The chemical problem at this site on peroxisomal trans-2-enoyl-CoA reductase is how to cover a largely nonpolar surface while accommodating the polar groups in and around it. Helices and strand supply aliphatic side chains and backbone hydrogen-bonding groups, with an arginine and glutamates among them. The binder is a nanobody, numbered sequentially along its chain.

Target: MKVDLYRTTVLLEEVGKVIAPGGVGVTISSQSGHWMKQLTPEEDEQLACTPTEELLKLTLLQPENIRDTLHAYQLAKRCNEKRVMAESVKWGEKGARVNSISPGIIVTPLAIDEFNGSRGDFYKNMFAKCPAGRPGTADEVANVAELLMSDKGAFITGADFLIDGRATASYFYGCLSQKH

Starting nanobody: QVQLVESGGGLVQAGDSLRLSCAASGRIFSIADMAWFRQAPGKEREFVAAIRWSSGTTYYADSVRGRFTISKDNAKNTVNLRMNSLKSEDTAIYYCAADDFLVIGGGYLELLFGYWGQGTQVTVSS

This is the structural model for those sequences.
């Protein structure tokens, strides 16, 4: 958790210092940042705006407040999304844009190994039960990145692009709902 | 996690050609930049070449421009470095690197690359 969260924050800050006018950045988050329990507006602001060197001192990021490795991952990805939003203001002062993409499950060599491994039945069952029906592809994510980085994305900055085949929507309002 | 595995290194004579490959696996790269860096004994790691996966746009360090060619193979999810007219100065460990943070207008900073292979040795004898 610490390495991923801190690295993205440092990257946004350091690239933001040198980005040229008309420059564009895109970082990859995850649908997992959308699946966690909602944070309060104050907690989101802490993730978005706390100076990089103070970030790991936040109460909500202390080990005693982190349930498990999945929760740590979700917090890191939520932080990435919020930092992009906040940092886009500074990038915008330089005439530059920055966004994130939050993919769902994407077919990769690693994902293929997981489909054929011990968790394969979990993934197959999930896809079979939900209208989404399949994972996404690397090209589908690349298409969103190309839009965001091209002139077609000129009015898009500080945004997070959820591209997950409605897995998040199904989690909250559909077949994956936990009725909480 | 992204895993990068380099291959193709070895011992060659000055003037020879050599082709390095980098196979990528894991959570992946559809939009990442991939690069080659190298480190000679006692020196800092230096940029060699990069390719932007989505567009195929390439960049080269001045010391290798015209001699090295970076390319990609979408089907195999690999990046290749063809090295022609090798010199003794090209002796180094060559590292494949990748990152998920795409940027235009930011330069090719080592910091942008969060994922690194273990490296492959290239030795150019005179």

The structures, and whether each change helps or hurts binding, come from computation and have not been checked by experiment.

At the start, the binder's CDR3 runs along target Val24 and Val26 and reaches over to Arg7 and Leu11, while CDR1 sits by Ile28 and the helix carrying Ala142. Each step modifies the best design so far and is compared with it.

## Step 1: Ile31 to Tyr

Binder Ile31, in CDR1, rests against target Ile28, Ala142 and Ala145. With Tyr there, predicted affinity is essentially unchanged, so the starting design stays. The ring keeps Ile28 and Ala142, adds Ala138 and Val141, and gives up Ala145, apparently an even trade of nonpolar surface.

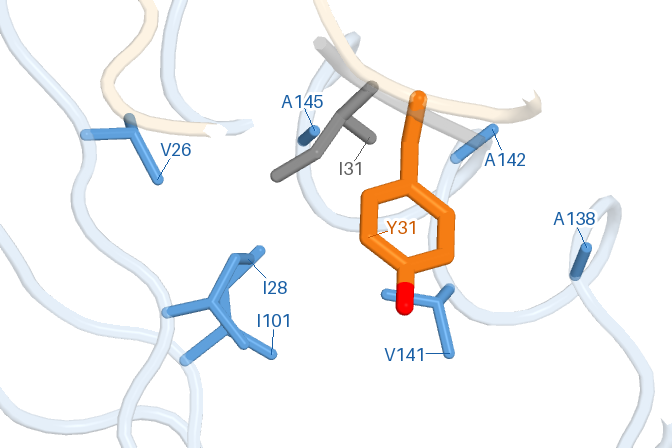
Ile31 to Tyr near target Ile28, Ala138, Val141, Ala142 and Ala145, with the old side chain gray, the new one orange and target residues blue. The close-ups each come from a single predicted structure, whose polar contacts are dashed; only those that persist from model to model count as bonds in the text.

## Step 2: Phe113 to Ile

Phe113, in the binder's CDR3, only grazes target Arg7. The change to Ile is disfavored by the calculation and dropped. The variant cannot be placed reliably on the target. So faint a contact hardly explains that, though the ring may support the loop's own shape.

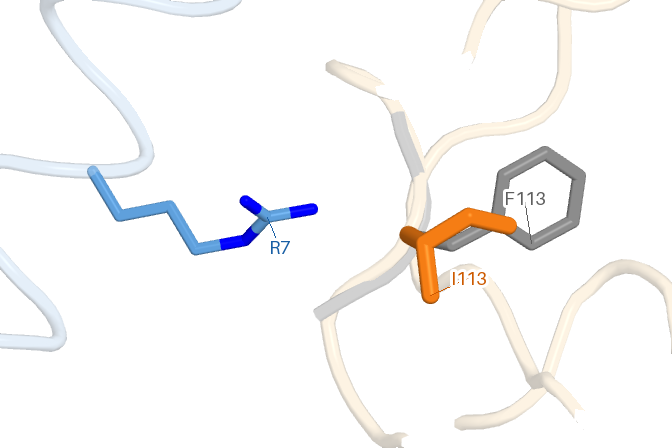
Phe113 to Ile beside target Arg7.

## Step 3: Ser54 to Asn, Phe101 to Gln

Binder Ser54, in CDR2, brushes target Glu146, while Phe101, in CDR3, nestles against Leu11, Leu12 and Thr27. Predicted affinity falls sharply, and neither change is kept. No dependable binding arrangement emerges. A polar amide in a greasy spot is the natural suspect, but this pair alone cannot assign blame.

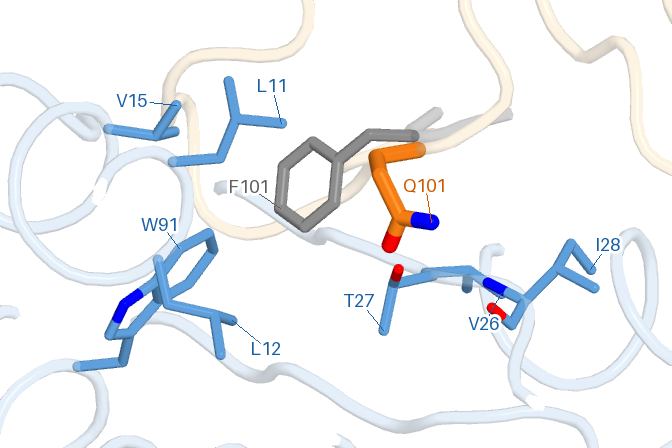
Phe101 to Gln, overlaid on the earlier design's pose, near target Leu11, Leu12, Thr27 and Trp91.

## Step 4: Leu112 to Tyr, Phe113 to Gly

The backbone of binder Leu112 hydrogen-bonds to target Arg7, which Phe113 skims. This pair underperforms in silico and is discarded. Tyr112 has no consistent target contact, and Gly113 remains marginal. Neighboring binder Leu111 also loses its hydrogen bond to Arg7 and its contacts with Leu11 and Glu14, suggesting that this stretch of CDR3 shifts as a unit.

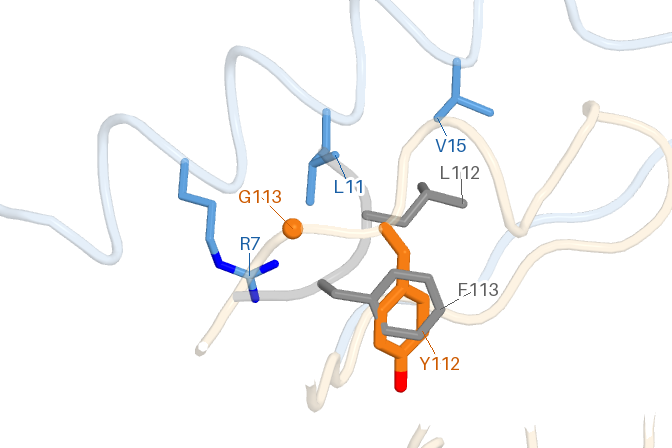
Leu112 to Tyr and Phe113 to Gly near target Arg7, Leu11 and Val15.

## Step 5: Ser54 to Gly

This removes the binder side chain that lightly touches target Glu146. The predicted effect is neutral, and Ser stays. Gly54 makes no lasting contact, so the serine probably contributes little. Elsewhere, the salt bridge to target Arg7 passes from binder Asp99 to Asp100.

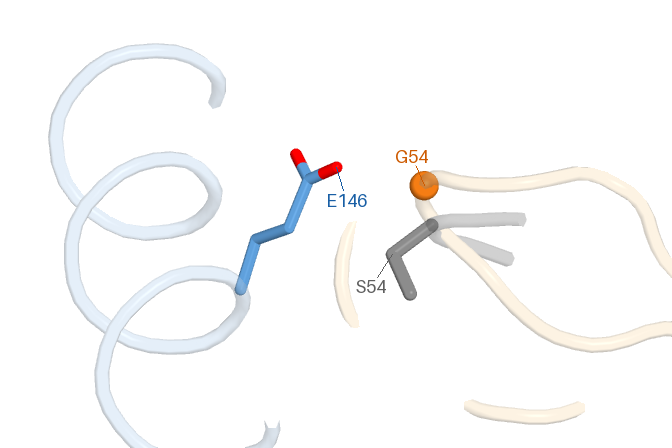
Ser54 to Gly next to target Glu146.

## Step 6: Leu112 to Pro

Binder Leu112 meets target Arg7 through a backbone hydrogen bond. Proline is strongly disfavored by the calculation and is not retained. The modelled complex is too uncertain to read. Proline restricts backbone angles and may distort the segment that faces the arginine.

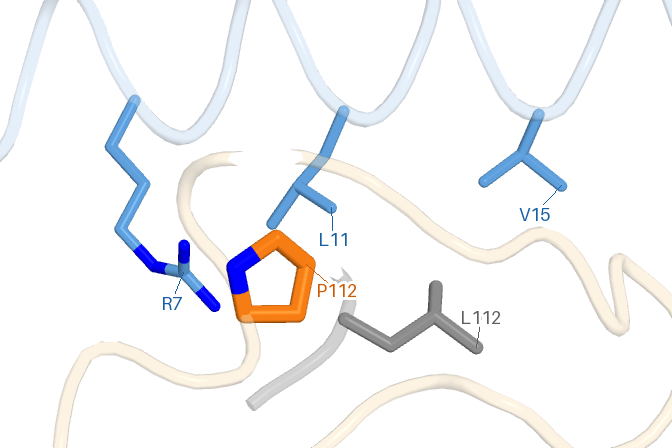
Leu112 to Pro, superimposed on the earlier design's pose, with target Arg7, Leu11 and Val15.

## Step 7: Phe101 to Gln

Here the binder ring lying against target Leu11, Leu12 and Thr27 is replaced on its own. Predicted affinity falls steeply, so Phe stays. No trustworthy pose is found. This change is enough to account for step 3, probably because glutamine covers the leucines poorly and is costly to strip of water.

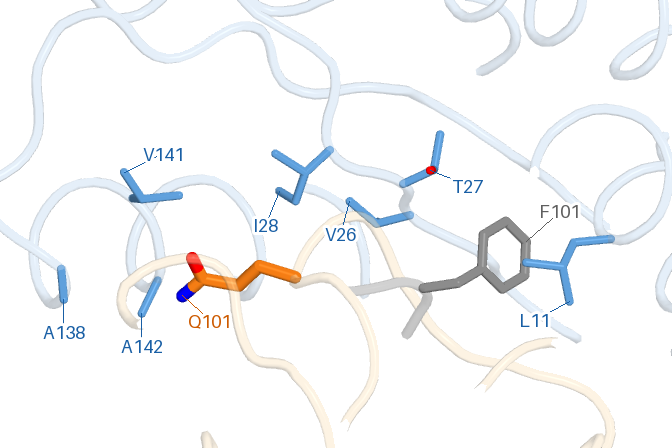
Phe101 to Gln, laid onto the earlier design's pose, near target Leu11, Val26, Thr27 and Ile28.

## Step 8: Ser54 to Asn, Gly105 to Pro

Binder Ser54 sits at the fringe of target Glu146, and Gly105, in CDR3, forms a backbone-to-backbone hydrogen bond with Ala20 in a target loop. The predicted effect is negative, and both changes are dropped. The variant's position is uncertain. Proline lacks both glycine's flexibility and its amide hydrogen, which could disrupt that pairing, although Asn54 may share the blame.

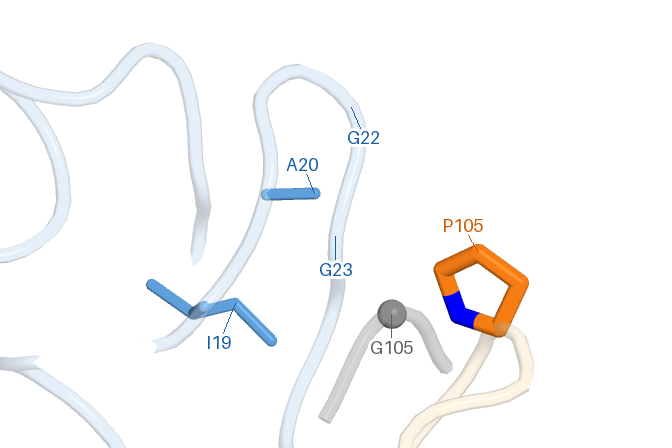
Gly105 to Pro beside target Ile19, Ala20, Gly22 and Gly23.

## Step 9: Gly26 to Ser, Arg52 to Glu

Binder Gly26, in CDR1, just reaches target Pro109, and Arg52, in CDR2, just reaches Met149. The variant underperforms badly in silico and is set aside. It has no credible docked arrangement, and the slight original contacts do not explain why. Reversing a charge near target Glu146 or altering CDR1's backbone could each matter.

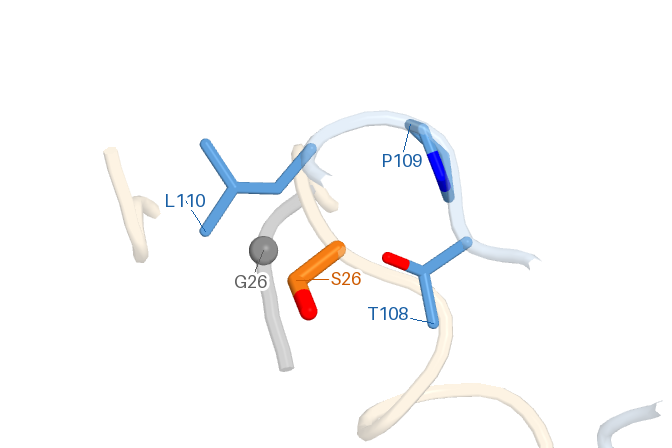
Gly26 to Ser, overlaid on the earlier design's pose, by target Thr108, Pro109 and Leu110.

## Step 10: Asp100 to Ile, Val103 to Thr

In the binder's CDR3, Asp100 leans on target Ile28, while Val103 lies loosely among Val15, Ile19, Val24, Gly25 and Met149. Together the changes cause a large fall in predicted affinity, and neither is kept. The calculation finds no convincing placement. Threonine brings a hydroxyl into nonpolar surroundings and isoleucine removes a charge, so either could be responsible.

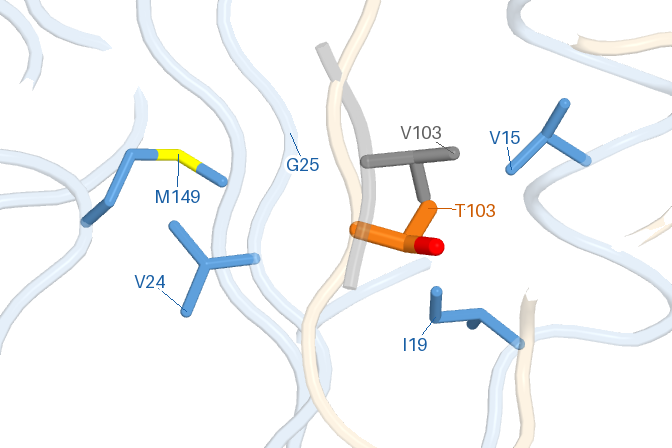
Val103 to Thr among target Val15, Ile19, Val24, Gly25 and Met149.

## Step 11: Phe101 to Trp, Ile104 to Phe

Binder Phe101 contacts target Leu11, Leu12 and Thr27. Ile104, also in CDR3, pairs its backbone with Val24 and touches Met149. The calculation heavily disfavors the combination, which is dropped. No reliable complex results. Both replacements are hydrophobic but larger, so crowding at one or both positions is plausible.

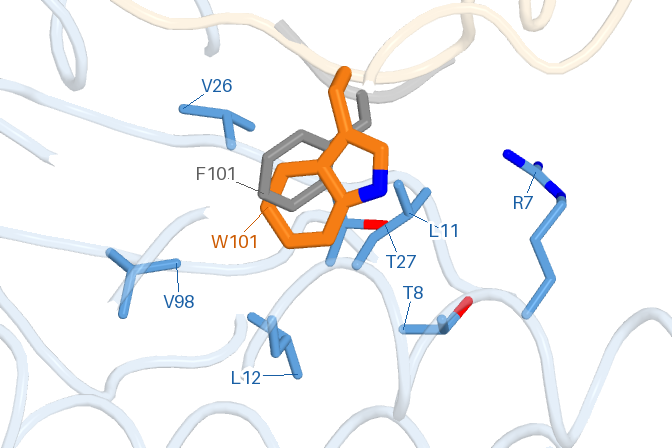
Phe101 to Trp near target Arg7, Leu11, Leu12, Val26 and Thr27.

## Step 12: Arg27 to Lys, Gly114 to Pro

Binder Arg27, in CDR1, has a glancing contact with target Leu110, as does Gly114, in CDR3, with Arg7. Predicted affinity holds about level, and the changes are not adopted. Lys27 now grazes target Tyr73, and Pro114 settles against Arg7. That gain may offset the loss of binder Asp99's salt bridge and Leu111's hydrogen bond to Arg7, and of Ile31's contact with Ala145.

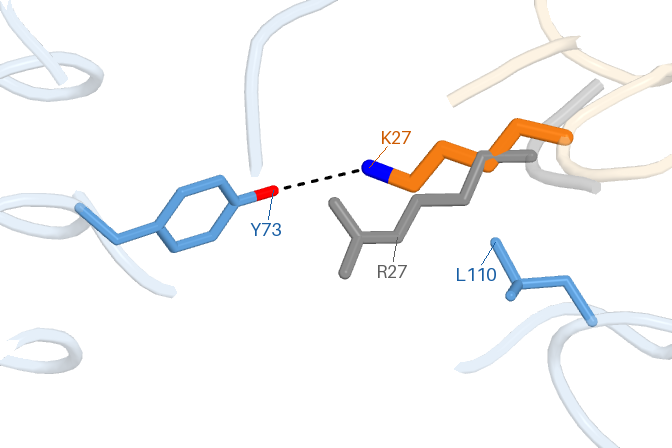
Arg27 to Lys with target Tyr73 and Leu110.

## Step 13: Asp99 to Asn, Asp100 to Gln

Binder Asp99 forms a salt bridge with target Arg7, and Asp100 lies against Ile28. Neutralizing both makes no clear difference in silico, so the starting design remains the best design so far. Asn99 has no persistent partner, and Gln100 merely brushes target Val26. The salt bridge looks dispensable, perhaps because water competes well for these charges.

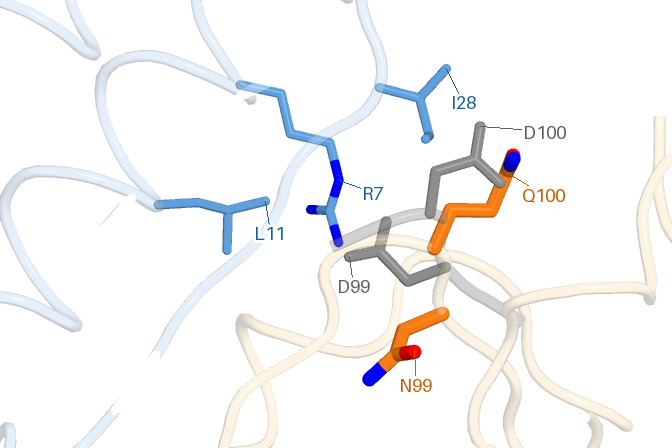
Asp99 to Asn and Asp100 to Gln near target Arg7, Leu11 and Ile28.

## Step 14: Phe101 to Ser

A small polar side chain replaces the binder ring that covers target Leu11, Leu12 and Thr27. The predicted effect is strongly negative, and the change is discarded. The binder has no well-defined position. As with glutamine, lost nonpolar contact is the likely cause.

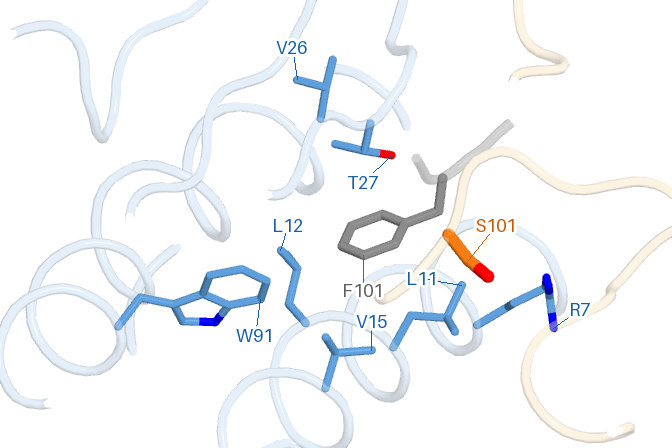
Phe101 to Ser, superimposed on the earlier design's pose, near target Leu11, Leu12, Thr27 and Trp91.

## Step 15: Ser30 to Gly, Phe101 to Tyr

Binder Ser30, in CDR1, hydrogen-bonds to the backbone of target Ala138, and Phe101 occupies its spot by Leu11, Leu12 and Thr27. This pair underperforms by a wide margin in silico and is not kept. Its pose is unreliable. Tyrosine's hydroxyl may not fit the nonpolar site, but glycine also removes a hydrogen-bonding side chain, and the effects cannot be separated.

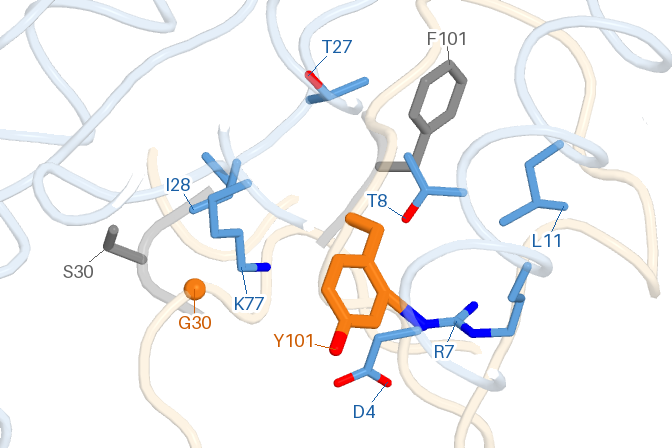
Phe101 to Tyr and Ser30 to Gly, with target residues including Leu11, Thr27 and Ile28.

## Step 16: Asp100 to Glu

This lengthens the acidic binder side chain beside target Ile28 by a methylene. Predicted affinity rises, and the variant becomes the best design so far. Glu100 still lies against Ile28, so the contacts do not explain the gain. Extra length may let the carboxylate sit more comfortably, though the similarly long Gln, paired with Asn99, brought no benefit.

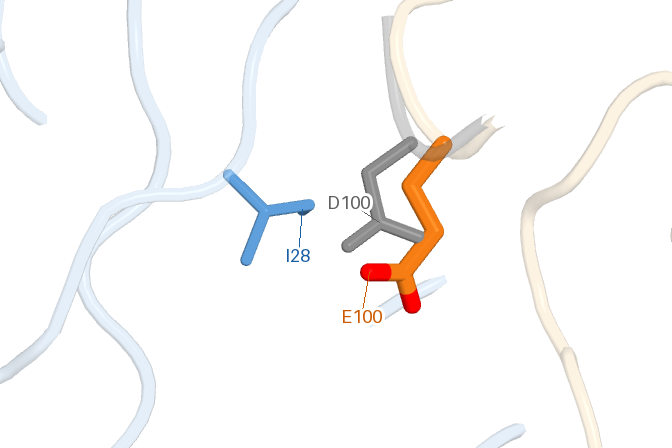
Asp100 to Glu against target Ile28.

## Step 17: Ile31 to Tyr, Ser54 to Tyr

In the Glu100 design, binder Ile31 contacts target Ile28, Val141 and Ala142, while Ser54 only skims Ala142. The pair is favored by the calculation and carried forward. Tyr31 keeps those partners and adds Ala138, and Tyr54 spreads over Ala142, Ala145 and Glu146. Small alanines plausibly leave room for flat rings along this helix. Tyr31 was neutral in step 1, which hints at Tyr54 or cooperation between changes, but Tyr54 was never tested alone.

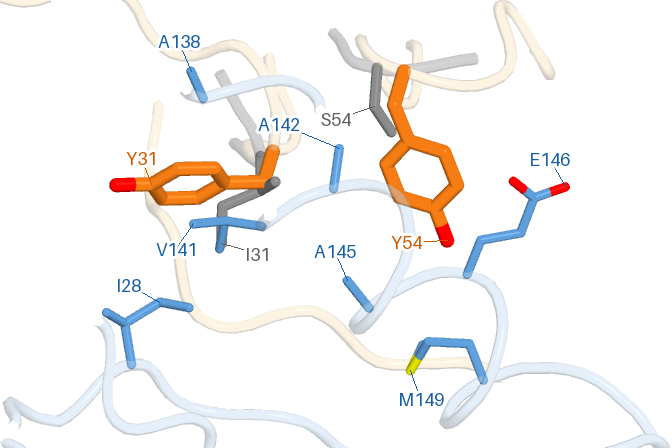
Ile31 to Tyr and Ser54 to Tyr along target Ile28, Ala138, Val141, Ala142, Ala145 and Glu146.

## What the target wants

The best design overall carries Ile31 to Tyr, Ser54 to Tyr and Asp100 to Glu. Its predicted affinity is far above the start's, though the modelled interface is only moderately certain.

Final nanobody: QVQLVESGGGLVQAGDSLRLSCAASGRIFSYADMAWFRQAPGKEREFVAAIRWYSGTTYYADSVRGRFTISKDNAKNTVNLRMNSLKSEDTAIYYCAADEFLVIGGGYLELLFGYWGQGTQVTVSS

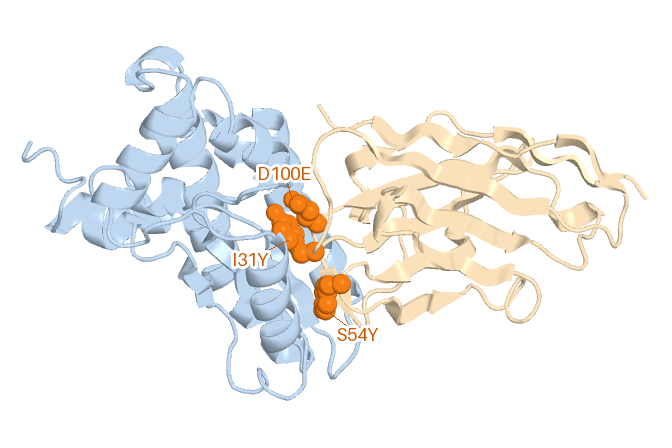
The whole final complex, with the target pale blue, the binder pale orange and side chains that differ from the start as orange spheres.

The predictions favor Phe at binder position 101, against target Leu11, Leu12, Thr27 and, in the final model, Trp91. Gln and Ser are each strongly disfavored there, as are Trp and Tyr alongside other changes.

They also favor preserving the CDR3 backbone. Binder Leu102, Ile104 and Gly105 hydrogen-bond to target Val26, Val24 and Ala20, with the aliphatic side chains at 102 and 104 covering Met149. Binder Leu111 and Leu112 offer their backbones to Arg7. Avoid proline at 112, and probably at 105, and keep Phe113 despite its slight contact.

The predicted gains come from Glu at binder position 100, beside target Ile28, and from tyrosines at 31 and 54 together, over the helix from Ala138 to Glu146. Overall, the calculations favor nonpolar coverage and intact backbone pairing, while the salt bridge to Arg7 appears to matter less.